The target is a circadian clock KaiB family protein from Alphaproteobacteria.

Target sequence: MDLVETPSSGAVLRLRLYVARSTPNSVRAEHNLSLILDGLDLGTTPPELEIIDVFSQPRRAITDGIIVTPTLICQAADKRLFLMGDLTDHAQVRRVLMDLMTA

Starting nanobody binder, numbered sequentially along the chain: QVQLVESGGGLVQAGGSLRLSCAASGFTKPINLMAWYRQAPGKEREWVAAIYPRISLKKYADSVKGRFTISRDNAKNTVYLQMNSLKPEDTAVYYCYVLSDGEYWGQGTQVTVSA

Every structure and every effect on binding described here is computed, not measured in an experiment.

## K29F and L33E

What do K29F and L33E do to the predicted strength of the complex?

They weaken it greatly and are dropped. In the starting binder, K29 has no stable contact and L33 only grazes target P47. The variant cannot be placed reliably on the target, so its contacts offer no explanation.

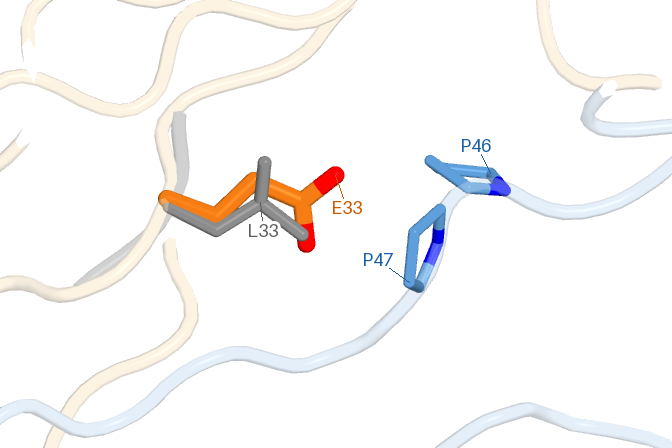
L33E overlaid on the earlier pose near target P46 and P47, with the old side chain gray, the new one orange and target residues blue. Here and below, any dashes link polar atoms that lie close in one sampled model; the description keeps to bonds found in a majority of the models.

## K29E and N32D

Which way does predicted affinity move with K29E and N32D?

Upward, and both mutations enter the working design. In the binder's CDR1 loop, the previously unengaged position 29 now hydrogen-bonds to target Q57. D32 keeps the asparagine's packing against target L49 and E50 and adds a hydrogen bond to the backbone of I51. Either new bond could account for the gain.

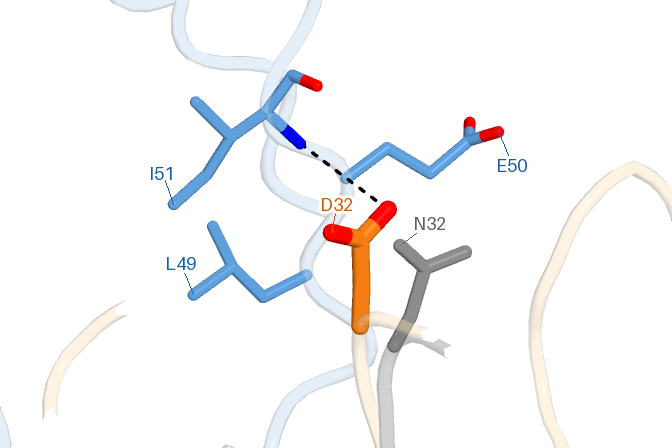
N32D beside target L49, E50 and I51.

## D32I and L57Y

Are D32I and L57Y together predicted to be beneficial, detrimental or neutral?

Strongly detrimental, so neither is kept. The variant has no dependable pose. Isoleucine cannot supply a side-chain hydrogen bond to target I51, and tyrosine may be too bulky where L57, in CDR2, rests against L37 and D38 of the target helix.

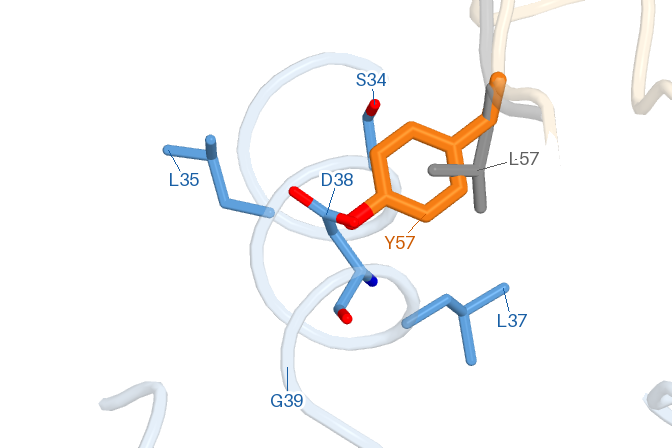
L57Y overlaid on the earlier pose near target S34, L37 and D38.

## E29F and L33E

Relative to the working design, is the variant with E29F and L33E modelled as a tighter or a looser binder?

Much looser, and it is set aside. F29 trades the hydrogen bond to target Q57 for packing, while E33, like the leucine, only brushes target P47 and E48. Binder A50 and L99 lose their packing on target P46 and E48, respectively. A new acid near E48 may be unwelcome, though its effect is not isolated.

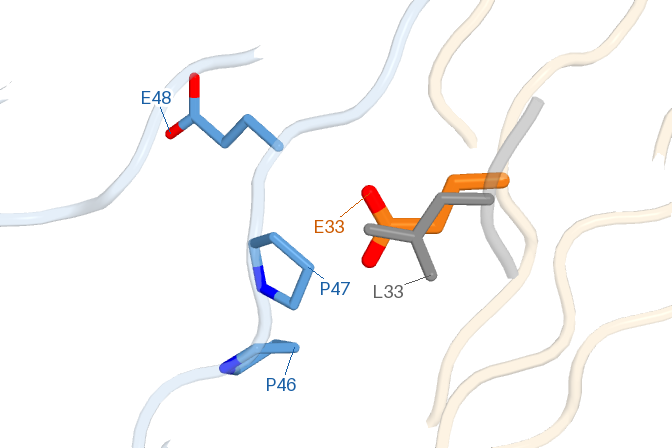
L33E beside target P46, P47 and E48.

## R54I and I55R

Is predicted binding increased, decreased or unchanged by R54I and I55R?

Sharply decreased, so the working design stands. Its R54 packs against target I51 and bonds to that residue's backbone, while its I55 lies against target E30, S34 and L49 and makes a backbone hydrogen bond to S34. The swap yields no trustworthy pose, suggesting that the placement of charged and hydrophobic groups in CDR2 matters.

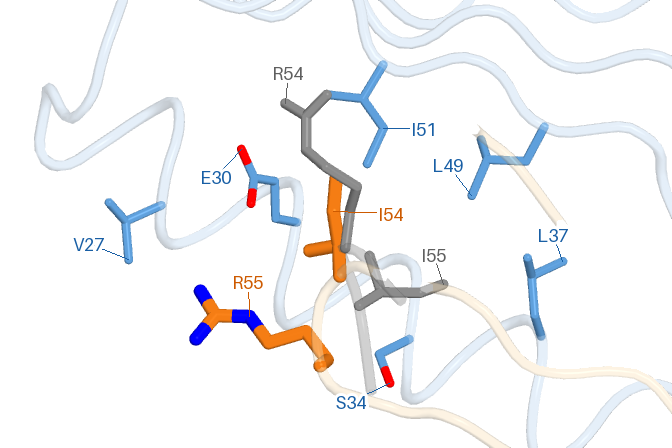
R54I and I55R overlaid on the earlier pose near target E30, S34, L49 and I51.

## E103K

What does E103K do to the computed strength of the complex?

It strengthens it and is carried forward. In CDR3, E103 sits close to the like charge of target E48, and lysine turns that pairing into a salt bridge. Binder L33 also gains packing on E48, and binder Y97 a hydrogen bond to it. These gains apparently outweigh putting a positive charge near target R14.

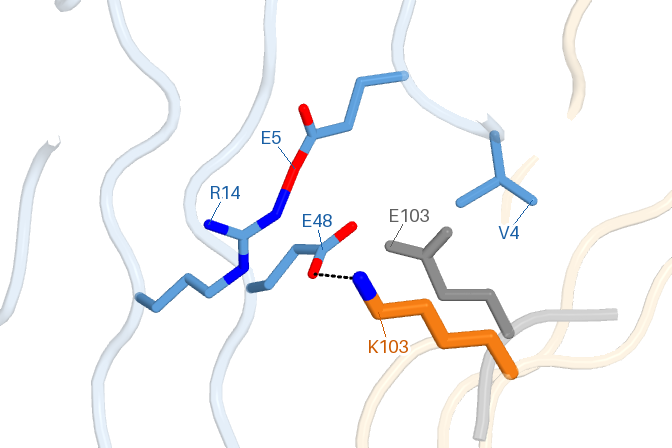
E103K beside target R14 and E48.

## D32G and R54N

In which direction do D32G and R54N move the expected affinity?

Downward, and both are dropped. Glycine removes a like charge near target E50, but also gives up the packing there and only skims target L49. N54 still packs against target I51, as arginine does. Lost packing or a more flexible CDR1 could contribute, as could the shorter side chain at 54.

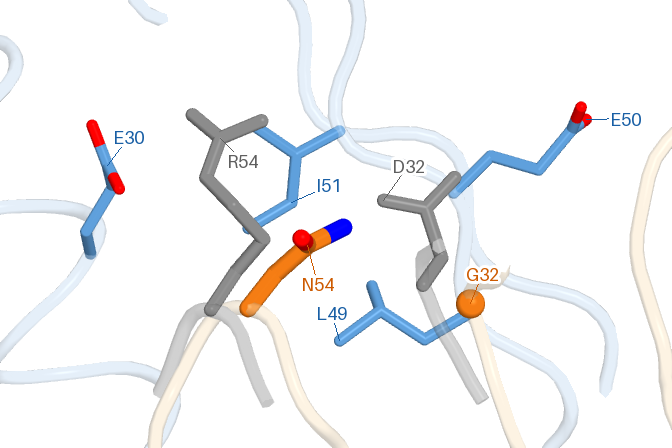
D32G and R54N beside target E30, L49, E50 and I51.

## D101G and K103R

Which word fits the predicted effect of D101G and K103R: beneficial, detrimental or neutral?

Beneficial, and both join the working design. D101 has no lasting contact, and G101 just reaches target E50. R103 retains the salt bridge to target E48 and stays near R14, while binder I55 loses its packing on target E30. The contacts do not clearly explain the gain, though removing an acid near an acidic strand may help.

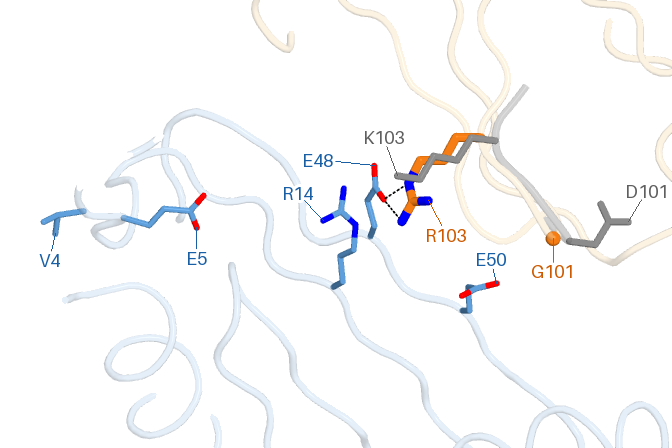
D101G and K103R beside target R14, E48 and E50.

## L99F

Is the L99F variant predicted to bind more tightly or more loosely than the working design?

More loosely, so leucine stays. Both side chains pack against target E48 and E50. Elsewhere, binder K59 gains packing, but binder D32 loses its bond to target I51, and binder L33 and W47 lose packing on target E48 and T45, respectively. The larger ring seems to unsettle the surrounding fit.

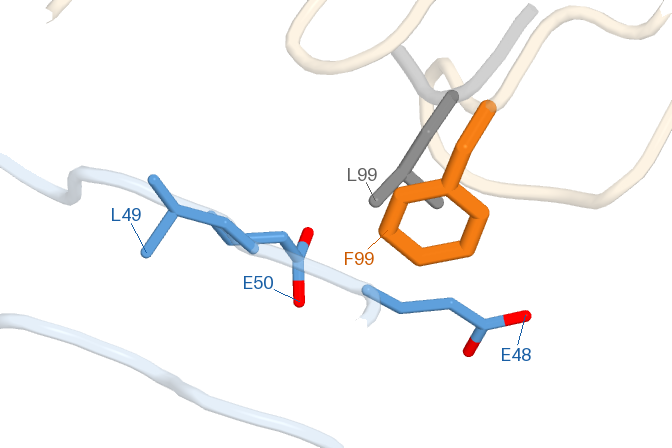
L99F beside target E48, L49 and E50.

## Y52R and L99P

Do Y52R and L99P leave modelled binding increased, decreased or unchanged?

Greatly decreased, and neither is adopted. In CDR2, R52 keeps the tyrosine's hydrogen bond to the backbone of target P47, but packs against L37 instead of P47 and L49. P99 holds target E48 and releases E50. The binder shifts, and its D32 leaves target E50 and I51, suggesting a poorer fit along the strand.

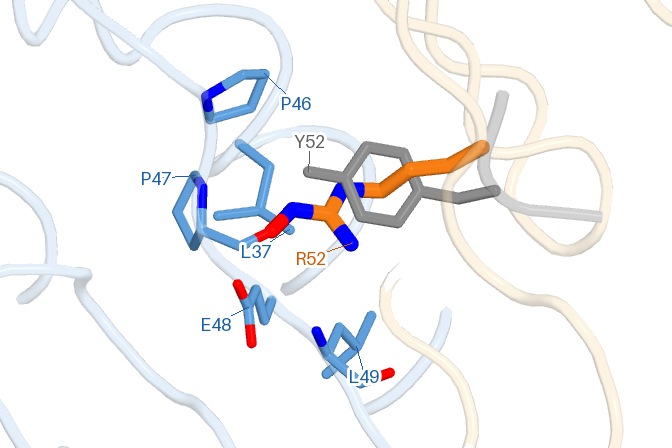
Y52R beside target L37, P47 and L49.

## L33M and R103K

How do L33M and R103K affect the predicted strength of the complex?

Not notably, so the working design is retained. M33 adds packing on target P46 to that on E48, and K103 preserves the salt bridge to E48. Binder R54 gains a salt bridge to target E30 but loses its bond to I51, and other packing is rearranged. The gains and losses appear to cancel.

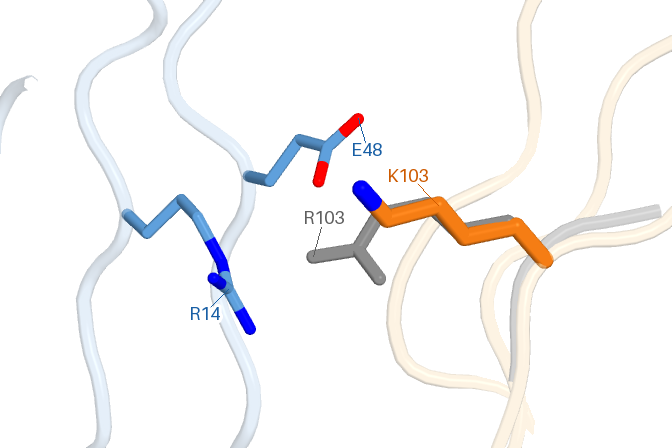
R103K beside target R14 and E48.

## Y52I and I55Y

Where does computed affinity go with Y52I and I55Y?

Steeply downward, and the pair is discarded. No reliable pose emerges. In the working design, Y52 and I55 both pack against target L49 and hydrogen-bond to target P47 and S34, respectively. Exchanging them removes the hydroxyl at 52 and may crowd the target helix with a ring at 55.

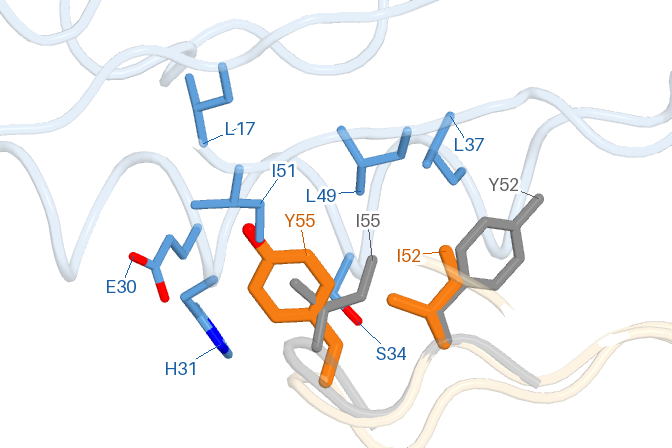
Y52I and I55Y overlaid on the earlier pose near target S34, L37 and L49.

## R54N

On its own, is R54N expected to be beneficial, detrimental or neutral?

Detrimental, so arginine remains. Asparagine still packs against target I51 but loses the hydrogen bond to its backbone. Although asparagine can donate hydrogen bonds, it probably lacks the reach here, and it also gives up arginine's positive charge beside an acidic surface.

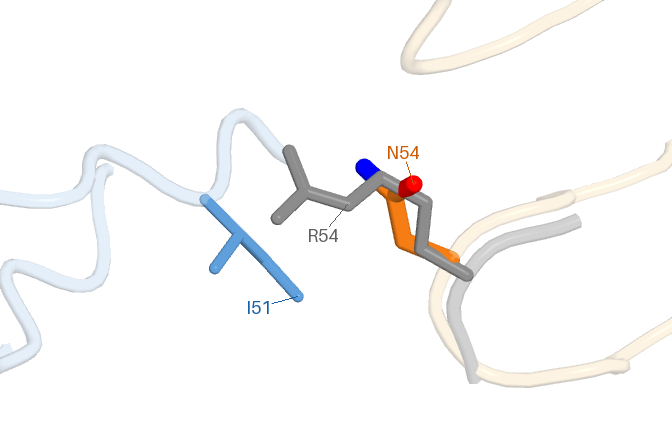
R54N beside target I51.

## L33F and Y52I

Compared with the working design, do L33F and Y52I give a tighter or a looser predicted binder?

A far looser one, which is not kept. F33 adds packing on target P46 to that on E48, but I52 loses both the bond and the packing to target P47, retaining only L49. Despite some new contacts elsewhere, binder D32 and R54 lose their bonds to target I51, and binder I55 its bond to S34. Losing the tyrosine is a plausible cause.

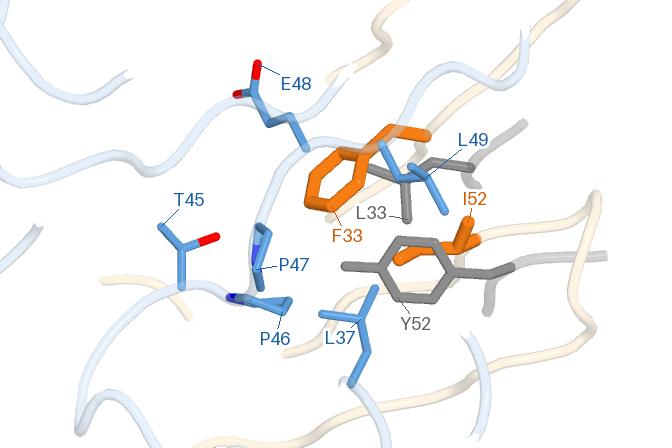
L33F and Y52I beside target P46, P47, E48 and L49.

## E29H

With E29H, is computed binding increased, decreased or unchanged?

Essentially unchanged, and E29 stays. In the current working design, glutamate makes only glancing contact with target Q57, and histidine does the same. This peripheral position seems not to require a negative charge.

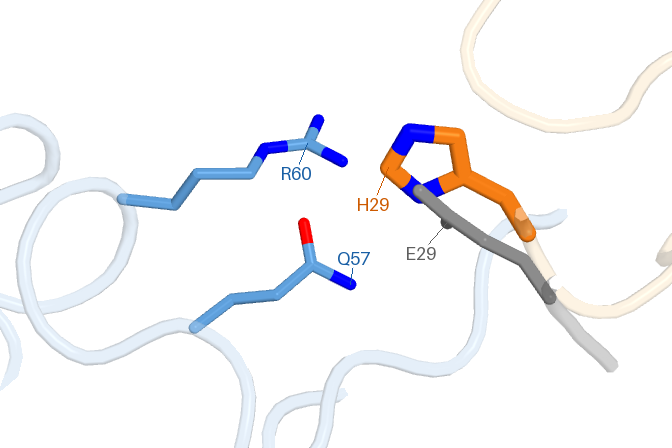
E29H beside target Q57 and R60.

## Y52I and Y97H

What happens to the modelled strength of the complex with Y52I and Y97H?

It falls substantially, and both are dropped. I52 again keeps target L49 but loses P47, and H97 gives up the tyrosine's hydrogen bond to target E48. Binder D32 and R54 again lose their bonds to target I51. The recurrence points toward Y52I, although that mutation is not tested alone.

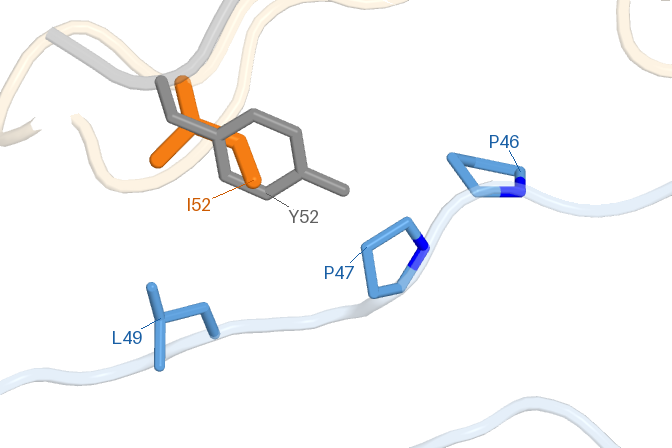
Y52I beside target P46, P47 and L49.

## R54L and L57S

Which way do R54L and L57S shift predicted affinity?

Far downward, so neither is carried forward. L54 packs against target I51 but lacks arginine's hydrogen bond. S57 replaces packing on target L37 and D38 with hydrogen bonds to S34 and D38, while binder K59 loses its bond to the D38 backbone. The new polar contacts apparently cannot repay these losses.

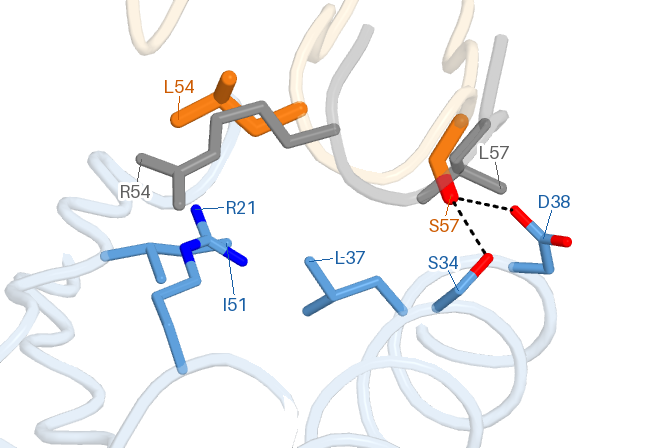
R54L and L57S beside target S34, L37, D38 and I51.

## Y97F

Is the predicted effect of Y97F beneficial, detrimental or neutral?

Neutral, and the working design keeps Y97. Removing the hydroxyl reduces a hydrogen bond with target E48 to a light touch, while binder L99 gains packing on target L49. The bond appears dispensable, or the new packing offsets its loss.

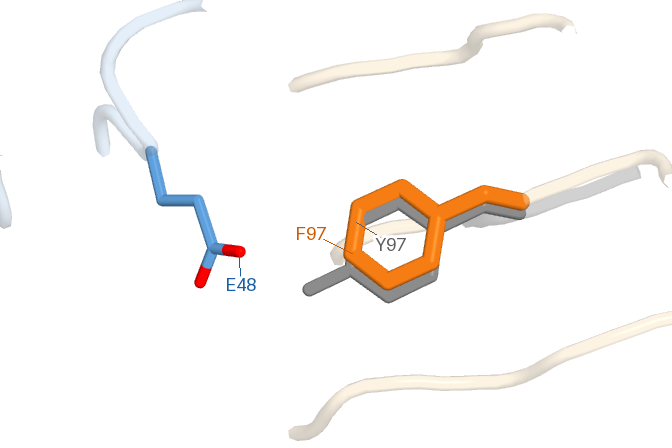
Y97F beside target E48.

## L33R

Is the L33R variant expected to bind more tightly or more loosely than the working design?

More loosely, so L33 stays. Arginine exchanges packing on target E48 for hydrogen bonds to target T45 and the backbones of P46 and P47. Binder Y37 and K59 gain contacts, while binder A50 loses target P46. Stripping water from a charged group here may cost more than the new bonds return.

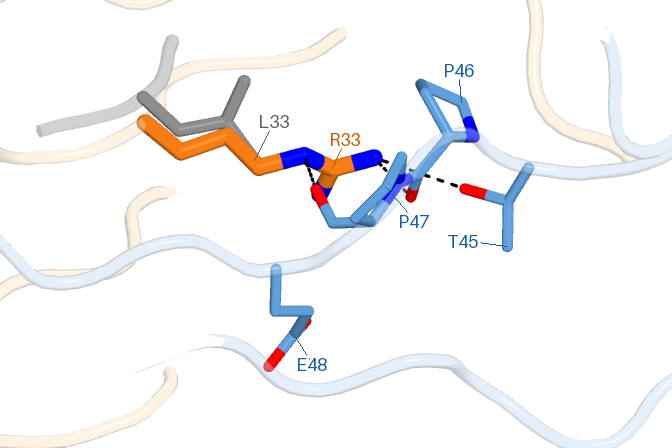
L33R beside target T45, P46, P47 and E48.

## The final design

The best design carries K29E, N32D, D101G and E103R, the last by way of lysine. It is predicted to bind far better than the starting nanobody, and its interface is modelled with confidence.

Final sequence: QVQLVESGGGLVQAGGSLRLSCAASGFTEPIDLMAWYRQAPGKEREWVAAIYPRISLKKYADSVKGRFTISRDNAKNTVYLQMNSLKPEDTAVYYCYVLSGGRYWGQGTQVTVSA

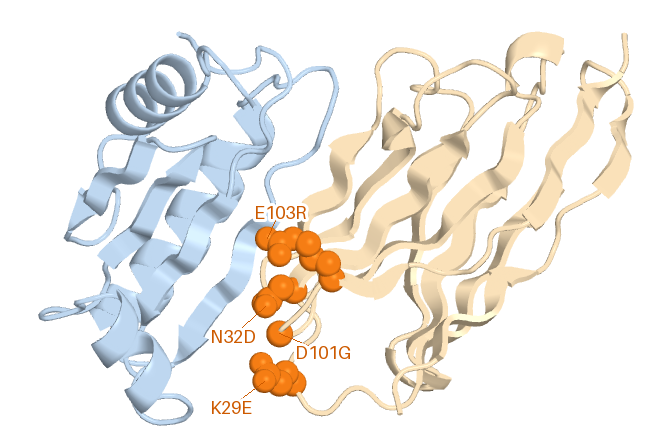
The final complex, with the target pale blue, the binder pale orange and the side chains that differ from the start as orange spheres.

## What this target wants

The predictions favor a binder that grips the target's E48 to I51 strand, the loop before it and the neighboring helix. In CDR2, they favor tyrosine at 52 against target P47 and L49, a long hydrogen-bond donor such as arginine at 54 for target I51, and aliphatic side chains at 55 and 57 against the helix. The evidence for 52, 55 and 57 comes only from paired mutations. Binder W47, A50 and K59 also contact the loop or helix, but are never varied.

Along the acidic strand, the predictions favor lysine or arginine at binder position 103 to pair with target E48. They also favor a small polar residue at 32, here aspartate, that bonds to the target I51 backbone, and moderately sized hydrophobic residues at 33 and 99. Binder position 29 tolerates histidine, and 97 tolerates phenylalanine.

The predictions argue against an acid at 103, a charge at 33, phenylalanine at 99, a shorter side chain at 54 and reshuffling CDR2. They also caution against trading packing for hydrogen bonds, since the variants that do so at 33 and 57 are both predicted to bind more weakly.